# A nanobody against a KTSC domain protein

The site on this KTSC domain protein from Bacillota poses a mixed chemical problem. A binder has to meet both a strand, with its backbone hydrogen-bonding groups, and a helix where hydrophobic and charged side chains sit close together. Every structure and binding verdict here comes from computation, with no experiment behind it.

Target: MSWIIASSTTVARFRYHLETQILEIEFKSGTVYRYFDVPSIVYKNFVNQVDSGGSAGQYFNAHIRGCFRYARV

Starting nanobody: QVQLVESGGGSVQPGESLRLSCQASGRTFPKYSIAWYRQAPGKQRELVARIFRNGAMEYGDSAWGRFTISRDNTRNTVYLQMTSLNVEDTAVYYCNGNPNNDFFYESEDDYWGRGTQVTVSS

Backbone model:
């Protein structure tokens, strides 16, 4: 398990636990959320967005926000 | 063809620091993400850190808060700065290049160095 440090104005870092399908996102505000039942393909595309120089915040808003149950950590 | 050569390993005491270097022949670092993996005796190989093509970074649990990955494009070299070393960090450290950008699984197309030994003992 590993943290990815995002170069983004909104997302600071994120990590994914494959076995439990939990995506954990820390925002630049310092707030951390756990998103539940996140398919591994959603996480893989999130990583590919970051690797290609795309915005982590834009990916979050388009594909994660409002799509999965979550809890504030 | 890419050859990855690790250096900077050695023996140190707990609490000390080391800097590992991974240099690529053929000037291909900008095309690949570069990662450091390690393998201790009797353990599975694990991700330590990765630097993505655009400069974003990933850190494994074993490295978090203690290790820093960086890239020097003028020297085609990726560094792993290790601080606060402890006995559990004893392992062979391998440099890895991932041309297929498949970050879940190792690929047959990955490039691996031969490894550099890091030993932490009092």
């Amino acid at each position: 398990m590993s943290w990815i440090i995002a170069s983004s104005t909104t997302v600071a870092r994120f990590r994914y636990h494959l076995e439990t399908q939990i995506l954990e996102i820390e925002f630049k505000s310092g707030t951390v959320y756990r998103y539940f039942d996140v398919p591994s393909i959603v996480y893989k595309n999130f990583v590919n967005q970051v690797d290609s120089g795309g915005s982590a915040g834009q990916y979050f808003n388009a594909h994660i926000r409002g799509c999965f149950r979550y809890a504030r950590v | 063809q890419v050859q990855l050569v690790e250096s900077g390993g050695g023996s140190v005491q707990p609490g000390e620091s080391l800097r590992l270097s991974c240099q690529a022949s053929g000037r291909t670092f900008p095309k690949y993400s570069i990662a450091w993996y390690r393998q201790a005796p009797g353990k599975q190989r694990e991700l330590v850190a990765r630097i993505f093509r655009n400069g974003a970074m990933e850190y494994g649990d074993s490295a978090w808060g203690r290790f820093t990955i960086s890239r020097d494009n003028t020297r085609n070299t990726v560094y792993l700065q290790m601080t606060s070393l402890n006995v559990e960090d004893t392992a062979v450290y391998y440099c890895n290049g991932n041309p297929n950008n498949d970050f879940f699984y190792e690929s047959e197309d990955d490039y691996w160095g031969r490894g550099t030994q890091v030993t932490v003992s009092s």

Numbering is sequential along each chain, with no antibody scheme. Edits are always in the binder, and each mutant is built on and compared with the template, the best design so far.

At the start, binder residues 57 and 59 in CDR2 pair backbones with target Ile5 and Trp3. Binder Phe52 bridges target Ile4 and the helix, while CDR3's Phe103 and Phe104 rest on that helix.

## The CDR2 strand and nearby aromatics

The thing to know about F52Y with E58D and F104W is that the set is predicted to weaken binding greatly. No reliable pose emerges. Previously, Phe52 lay against target Ile4, Val47 and Asp51, Glu58 hydrogen-bonded to target Ser2, and Phe104 covered target Ser40, Tyr43 and Lys44. Larger rings or a shorter acid may fit poorly, but the causes cannot be separated.

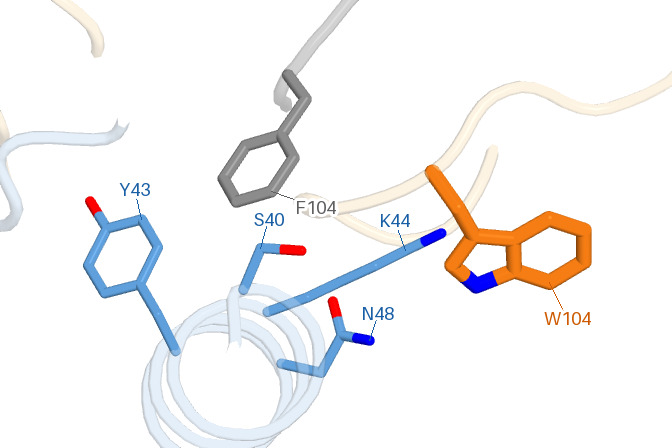
F104W laid onto the earlier pose near target Ser40, Tyr43, Lys44 and Asn48, with the old side chain gray, the new one orange and target residues blue. Each close-up shows one of several predicted models, with close polar atoms joined by dashes; a bond that most other predictions lack is treated as absent in the text.

M57L with Y59M is likely an improvement in predicted binding, and becomes the template. Both positions keep their backbone bonds to the target strand, while Met59 gives up the tyrosine's packing on target Ile5. These contacts do not explain the gain.

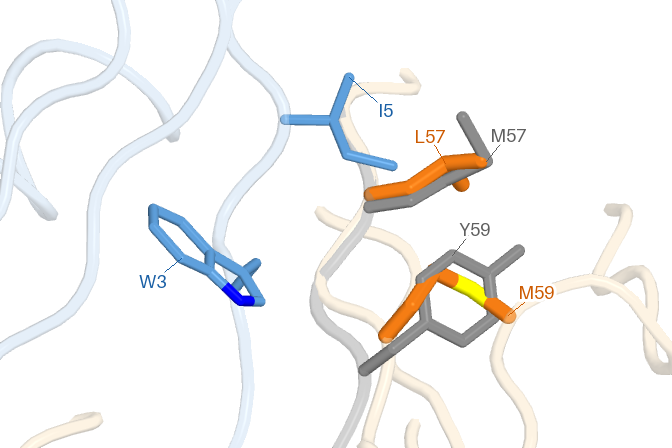
Y59M and M57L beside target Trp3 and Ile5.

The entry for A56R with F103Y lists the predicted effect on binding as strongly unfavorable. The model cannot place this mutant confidently. Ala56 only grazed target Ile5 and Val50, and Phe103 packed against target Val47 and Asp51. Both edits add polar bulk near hydrophobic surface, a possible reason.

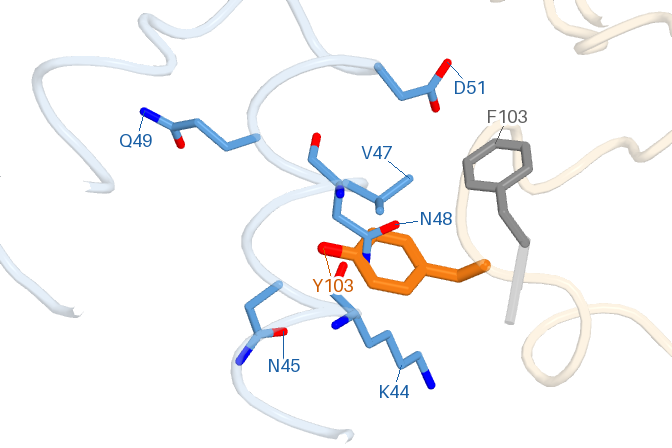
F103Y laid onto the earlier pose near target Lys44, Val47, Asn48 and Asp51.

L57I is predicted to leave the interaction about where it is, so Leu57 stays. Isoleucine makes the same backbone bond with target Ile5, and the branching of the side chain seems to matter little.

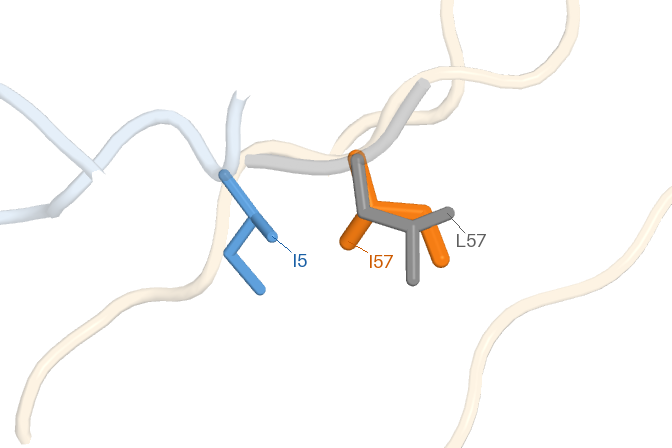
L57I beside target Ile5.

M59S is likely a setback for modelled binding. Serine keeps the backbone bond with target Trp3, but the binder's framework Trp64 loses its packing on that residue. A new salt bridge from binder Asp61 to target Arg15 does not make up the difference. Methionine may help support the neighboring tryptophan.

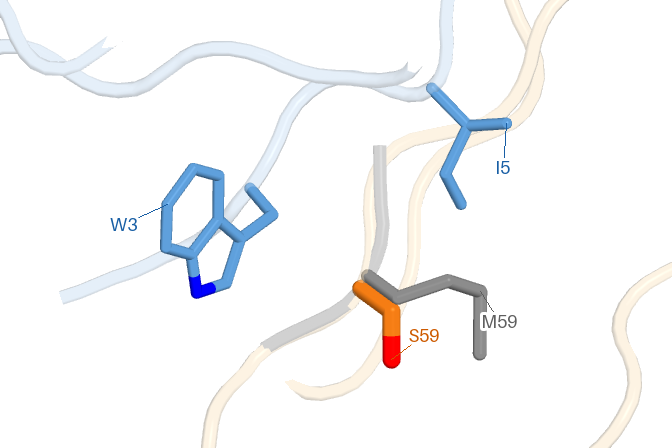
M59S beside target Trp3 and Ile5.

For A56T, L57S, F103Y and F104D together, the computed effect on binding is unfavorable. There is no dependable pose to inspect. Every edit adds polarity, including an acid where Phe104 lay on target Tyr43, so lost hydrophobic packing is a plausible cause.

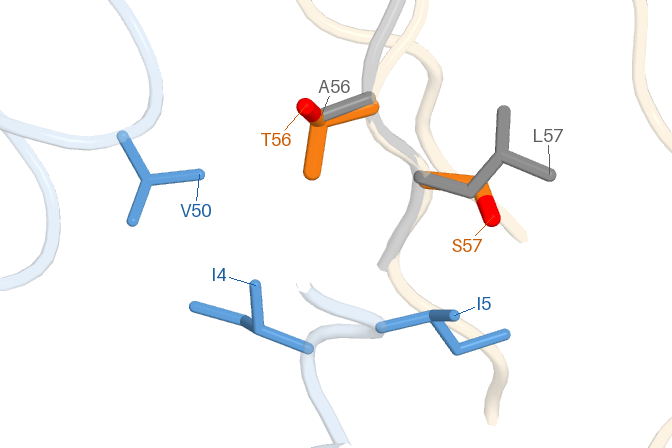
L57S and A56T near target Ile4, Ile5 and Val50.

## The CDR2 turn and its surroundings

The thing to know about N54Q is that it greatly strengthens the predicted interaction, making this mutant the template. Asn54 hydrogen-bonded to the backbone of target Val50. Now the backbones of binder Gln54, Gly55 and Ala56 all bond to target Asp51, and Ala56 settles against target Val50. Binder Arg53 loses its salt bridge to that aspartate. The turn appears to gain more by cradling the carboxylate with backbone amides than it loses with the ion pair.

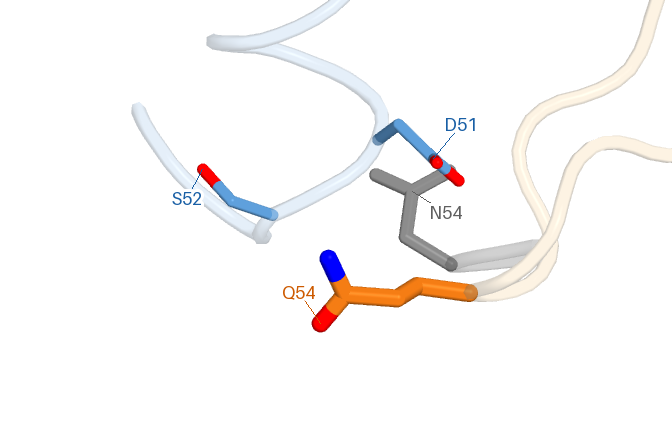
N54Q near target Asp51 and Ser52, with the old binder laid onto the new pose.

E58Q is likely a setback for predicted binding. Glutamine keeps glutamate's hydrogen bond to target Ser2 and its packing on target Ser2 and Ile4. The difference shows in the turn, where Arg53 regains its salt bridge but residues 54 and 55 lose their backbone bonds to target Asp51, and Ala56 leaves target Val50. That rearrangement may be the cost.

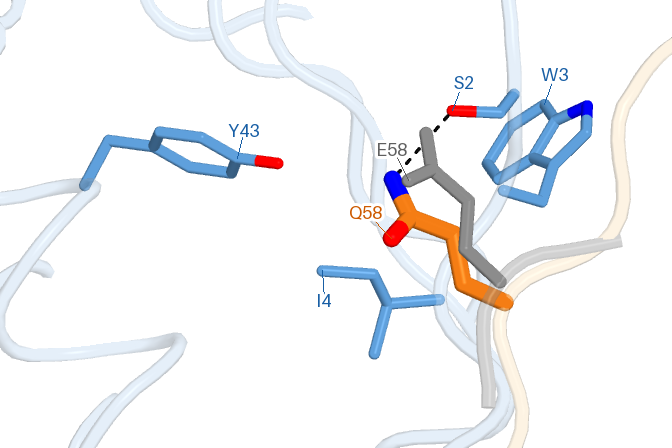
E58Q among target Ser2, Trp3, Ile4 and Tyr43.

The entry for R53N, G55K, A56K and F104I lists a large predicted loss of binding. No trustworthy pose remains. Two long lysines replace the small residues bonded to target Asp51 and may crowd the turn. Isoleucine also removes a ring that, in this template, spans target Tyr16, Leu18, Ser40, Tyr43 and Lys44.

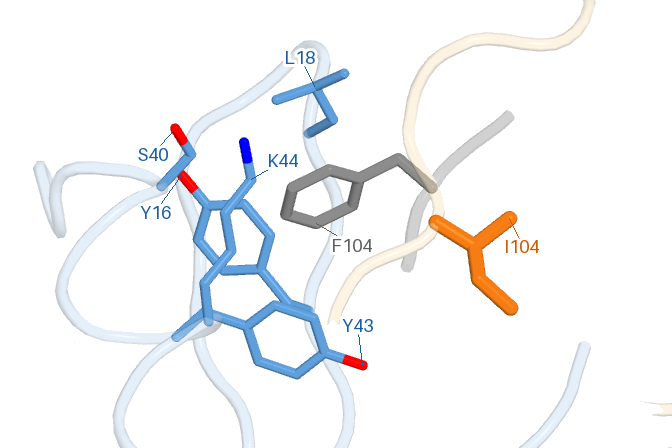
F104I laid onto the earlier pose near target Tyr16, Leu18, Ser40, Tyr43 and Lys44.

Together, F52Y, L57M, M59D and F104V are expected to weaken the interaction sharply. Tyr52 keeps phenylalanine's contacts, and the strand pairing survives. However, Val104 makes no lasting contact with the target, Met57 no longer packs on target Ile5, and binder Trp64 leaves target Trp3. The lost packing probably outweighs a new hydrogen bond from binder Asn101 to target Asp51.

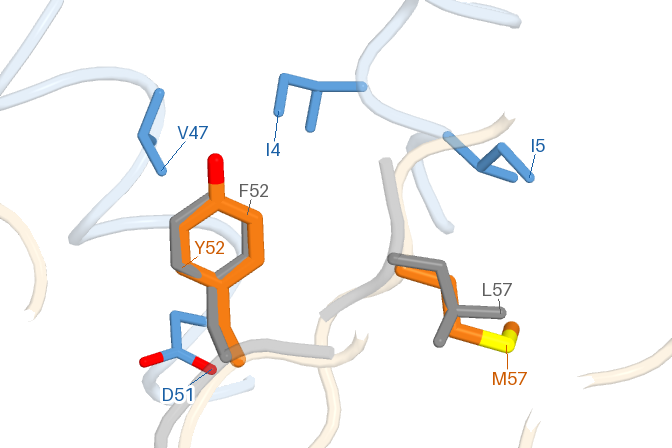
F52Y and L57M near target Ile4, Ile5, Val47 and Asp51.

## CDR2 and CDR3 along the helix

A56L with E58Q and F103E is likely an improvement in computed binding, and all three edits enter the template. Leu56 keeps alanine's contacts and also reaches target Ile4 and Val47, filling hydrophobic space between strand and helix. Glu103 trades phenylalanine's broader packing for a hydrogen bond and contact with target Tyr43. Binder Asp102 gains a salt bridge to target Lys44, and binder Asn101 bonds to target Asp51. Gln58 keeps the old contacts; since E58Q alone lost ground, its companions may supply the gain or change its effect.

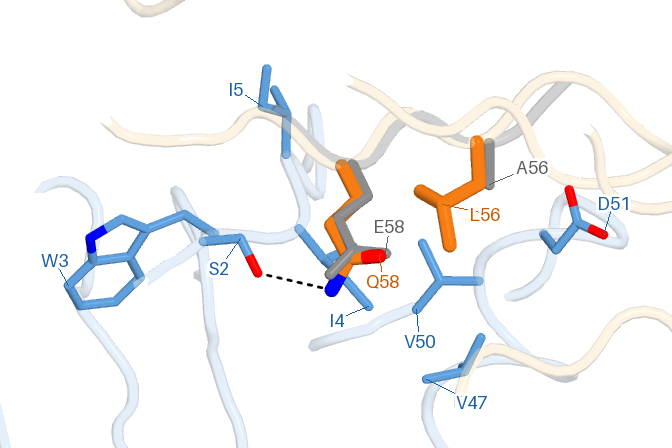
A56L and E58Q near target Ser2, Ile4, Val47, Val50 and Asp51.

The entry for Q54H with N100D lists the predicted effect on binding as essentially null, and the template stands. His54 retains the backbone bond and packing at target Asp51 but drops glutamine's contact with target Ser52. Neither residue at CDR3 position 100 touches the target consistently.

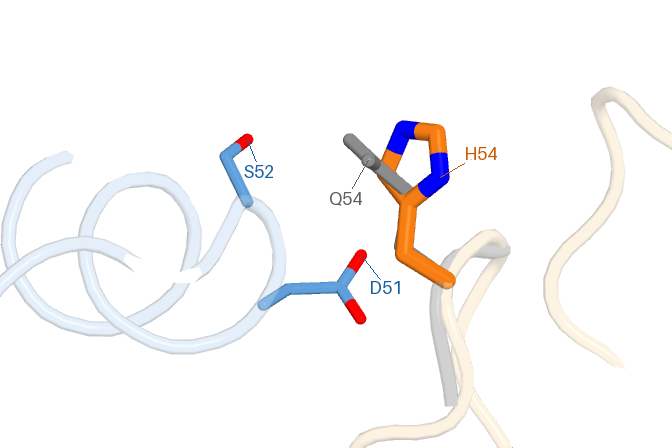
Q54H beside target Asp51 and Ser52.

The thing to know about Q54S, L56E, D102E and F104V is that they greatly weaken modelled binding. Glu56 abandons the hydrophobic contacts with target Ile4 and Val47 and hydrogen-bonds to target Ser7. Ser54 bonds to the helix backbone, and binder Gly55 releases target Asp51. In CDR3, Val104 loses the ring's contacts, Glu102 lacks the salt bridge, and Glu103 no longer bonds to target Tyr43. The new polar contacts seem a poor exchange.

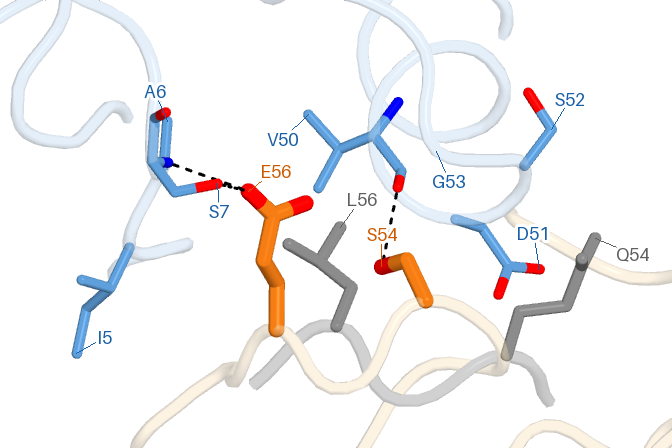
L56E and Q54S near target Ala6, Ser7, Val50 and Asp51.

Q54H with N98R, D102E and D110S is likely an improvement in predicted binding, and becomes the template. His54 now adds a side-chain hydrogen bond to its backbone bond with target Asp51, and binder Asn101 gains one to target Asn48. Glu102 only brushes target Lys44, so that salt bridge appears dispensable. Positions 98 and 110 have no persistent target contact, though they might shape CDR3. Histidine brought no gain alongside N100D, so it cannot take sole credit.

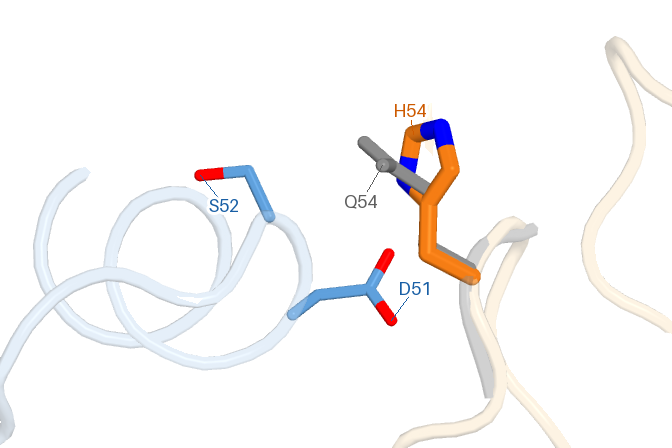
Q54H next to target Asp51 and Ser52.

For H54S, M59Y, E103V and S110A, the computed effect on binding is strongly unfavorable. Ser54 still bonds to target Asp51, but the backbones of binder Gly55 and Leu56 let go, and binder Phe52 leaves target Ile4. Val103 loses glutamate's hold on target Tyr43, while position 110 remains out of contact. Tyr59 adds packing on target Ile5, apparently too little to compensate.

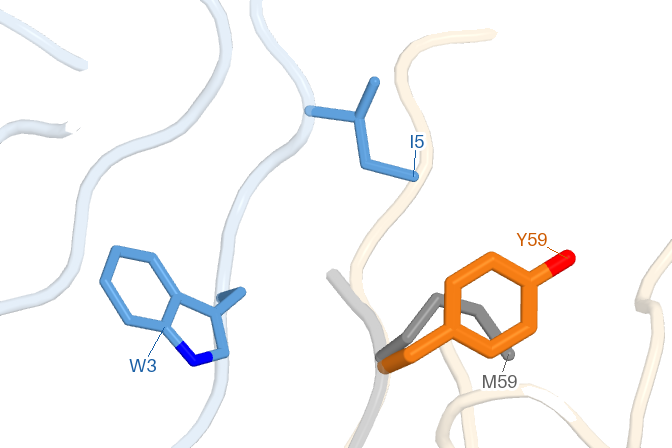
M59Y beside target Trp3 and Ile5.

H54S, E103V, Y105P and E106D are together predicted to weaken the interaction greatly. Ser54 bonds to target Asp51 in several ways, yet binder Gly55 and Leu56 again detach from it. Val103 packs on target Tyr43, Lys44 and Val47 but cannot hydrogen-bond as glutamate did, and binder Asn101 loses target Asn48. Positions 105 and 106 have no stable contact before or after. Bonds from one residue seem unable to replace those of the whole turn.

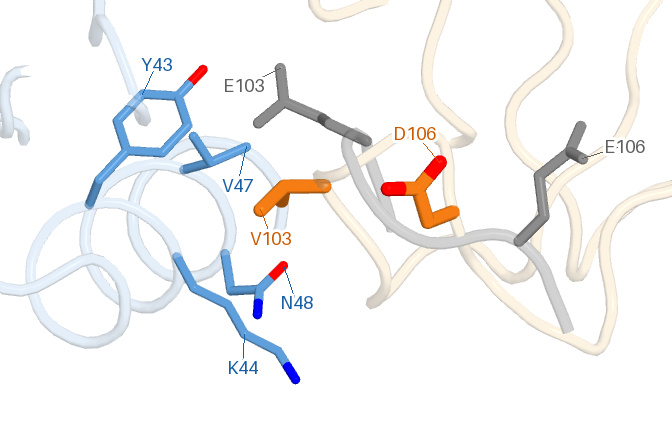
E103V and E106D near target Tyr43, Lys44, Val47 and Asn48.

F52G with M59L and N100S is likely a major setback for modelled binding. Glycine removes the ring that lay on target Ile4, Val47 and Asp51, and binder residues 54 to 56 all lose their backbone bonds to the aspartate. Leu59 adds packing on target Ile5, and Ser100 stays out of contact. The phenylalanine may brace the turn, although this mutant does not isolate it.

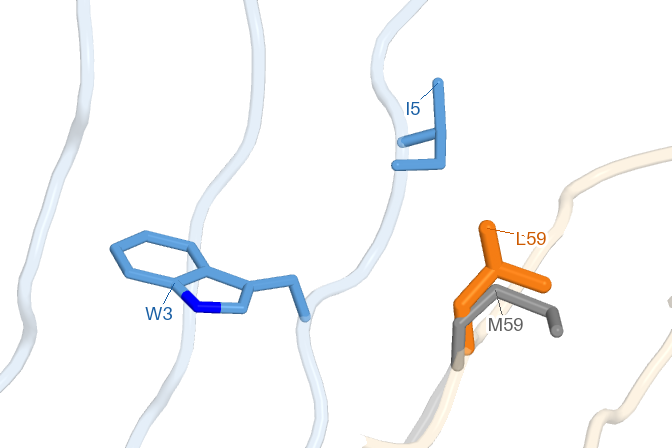
M59L beside target Trp3 and Ile5.

## What this target wants

The best design carries N54H, A56L, M57L, E58Q, Y59M, N98R, D102E, F103E and D110S. Its interface is modelled with confidence, and its predicted binding is far better than the starting nanobody's.

Best design: QVQLVESGGGSVQPGESLRLSCQASGRTFPKYSIAWYRQAPGKQRELVARIFRHGLLQMGDSAWGRFTISRDNTRNTVYLQMTSLNVEDTAVYYCNGRPNNEEFYESEDSYWGRGTQVTVSS

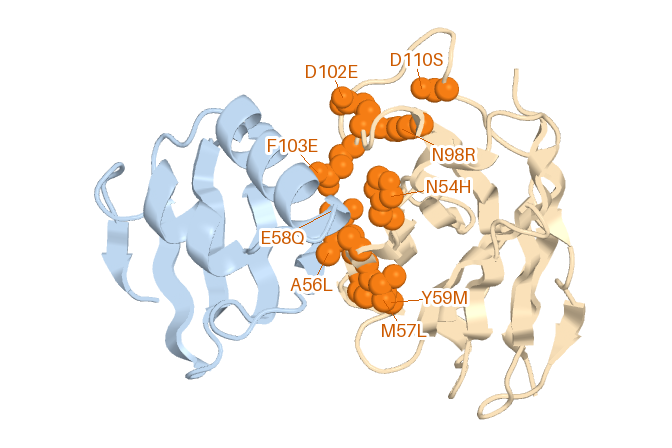
The whole final complex, with the target pale blue, the binder pale orange and side chains that differ from the start as orange spheres.

The predictions favor a CDR2 turn whose backbone, from binder residue 53 to 56, surrounds target Asp51, with glutamine or histidine at 54 and glycine retained at 55. Beside it, they favor hydrophobic side chains, Phe52 and Leu56, between target Ile4 and the helix.

Along the strand, they favor backbone pairing through leucine or isoleucine at binder position 57 and methionine at 59. Binder residue 58 hydrogen-bonds to target Ser2, and framework Asp61 and Trp64 meet target Met1 and Trp3, respectively. In CDR3, the favored arrangement puts Phe104 on target Tyr16, Leu18 and Tyr43, with Glu103 bonding to target Tyr43 and Asn101 to target Asn48 and Asp51.

The predictions disfavor serine at binder position 59. They also disfavor replacing Phe52 or Phe104, serine at 54 and charge at 56, though those edits appear only in combinations. Extra salt bridges are not predicted to be worth disturbing the turn or the hydrophobic packing.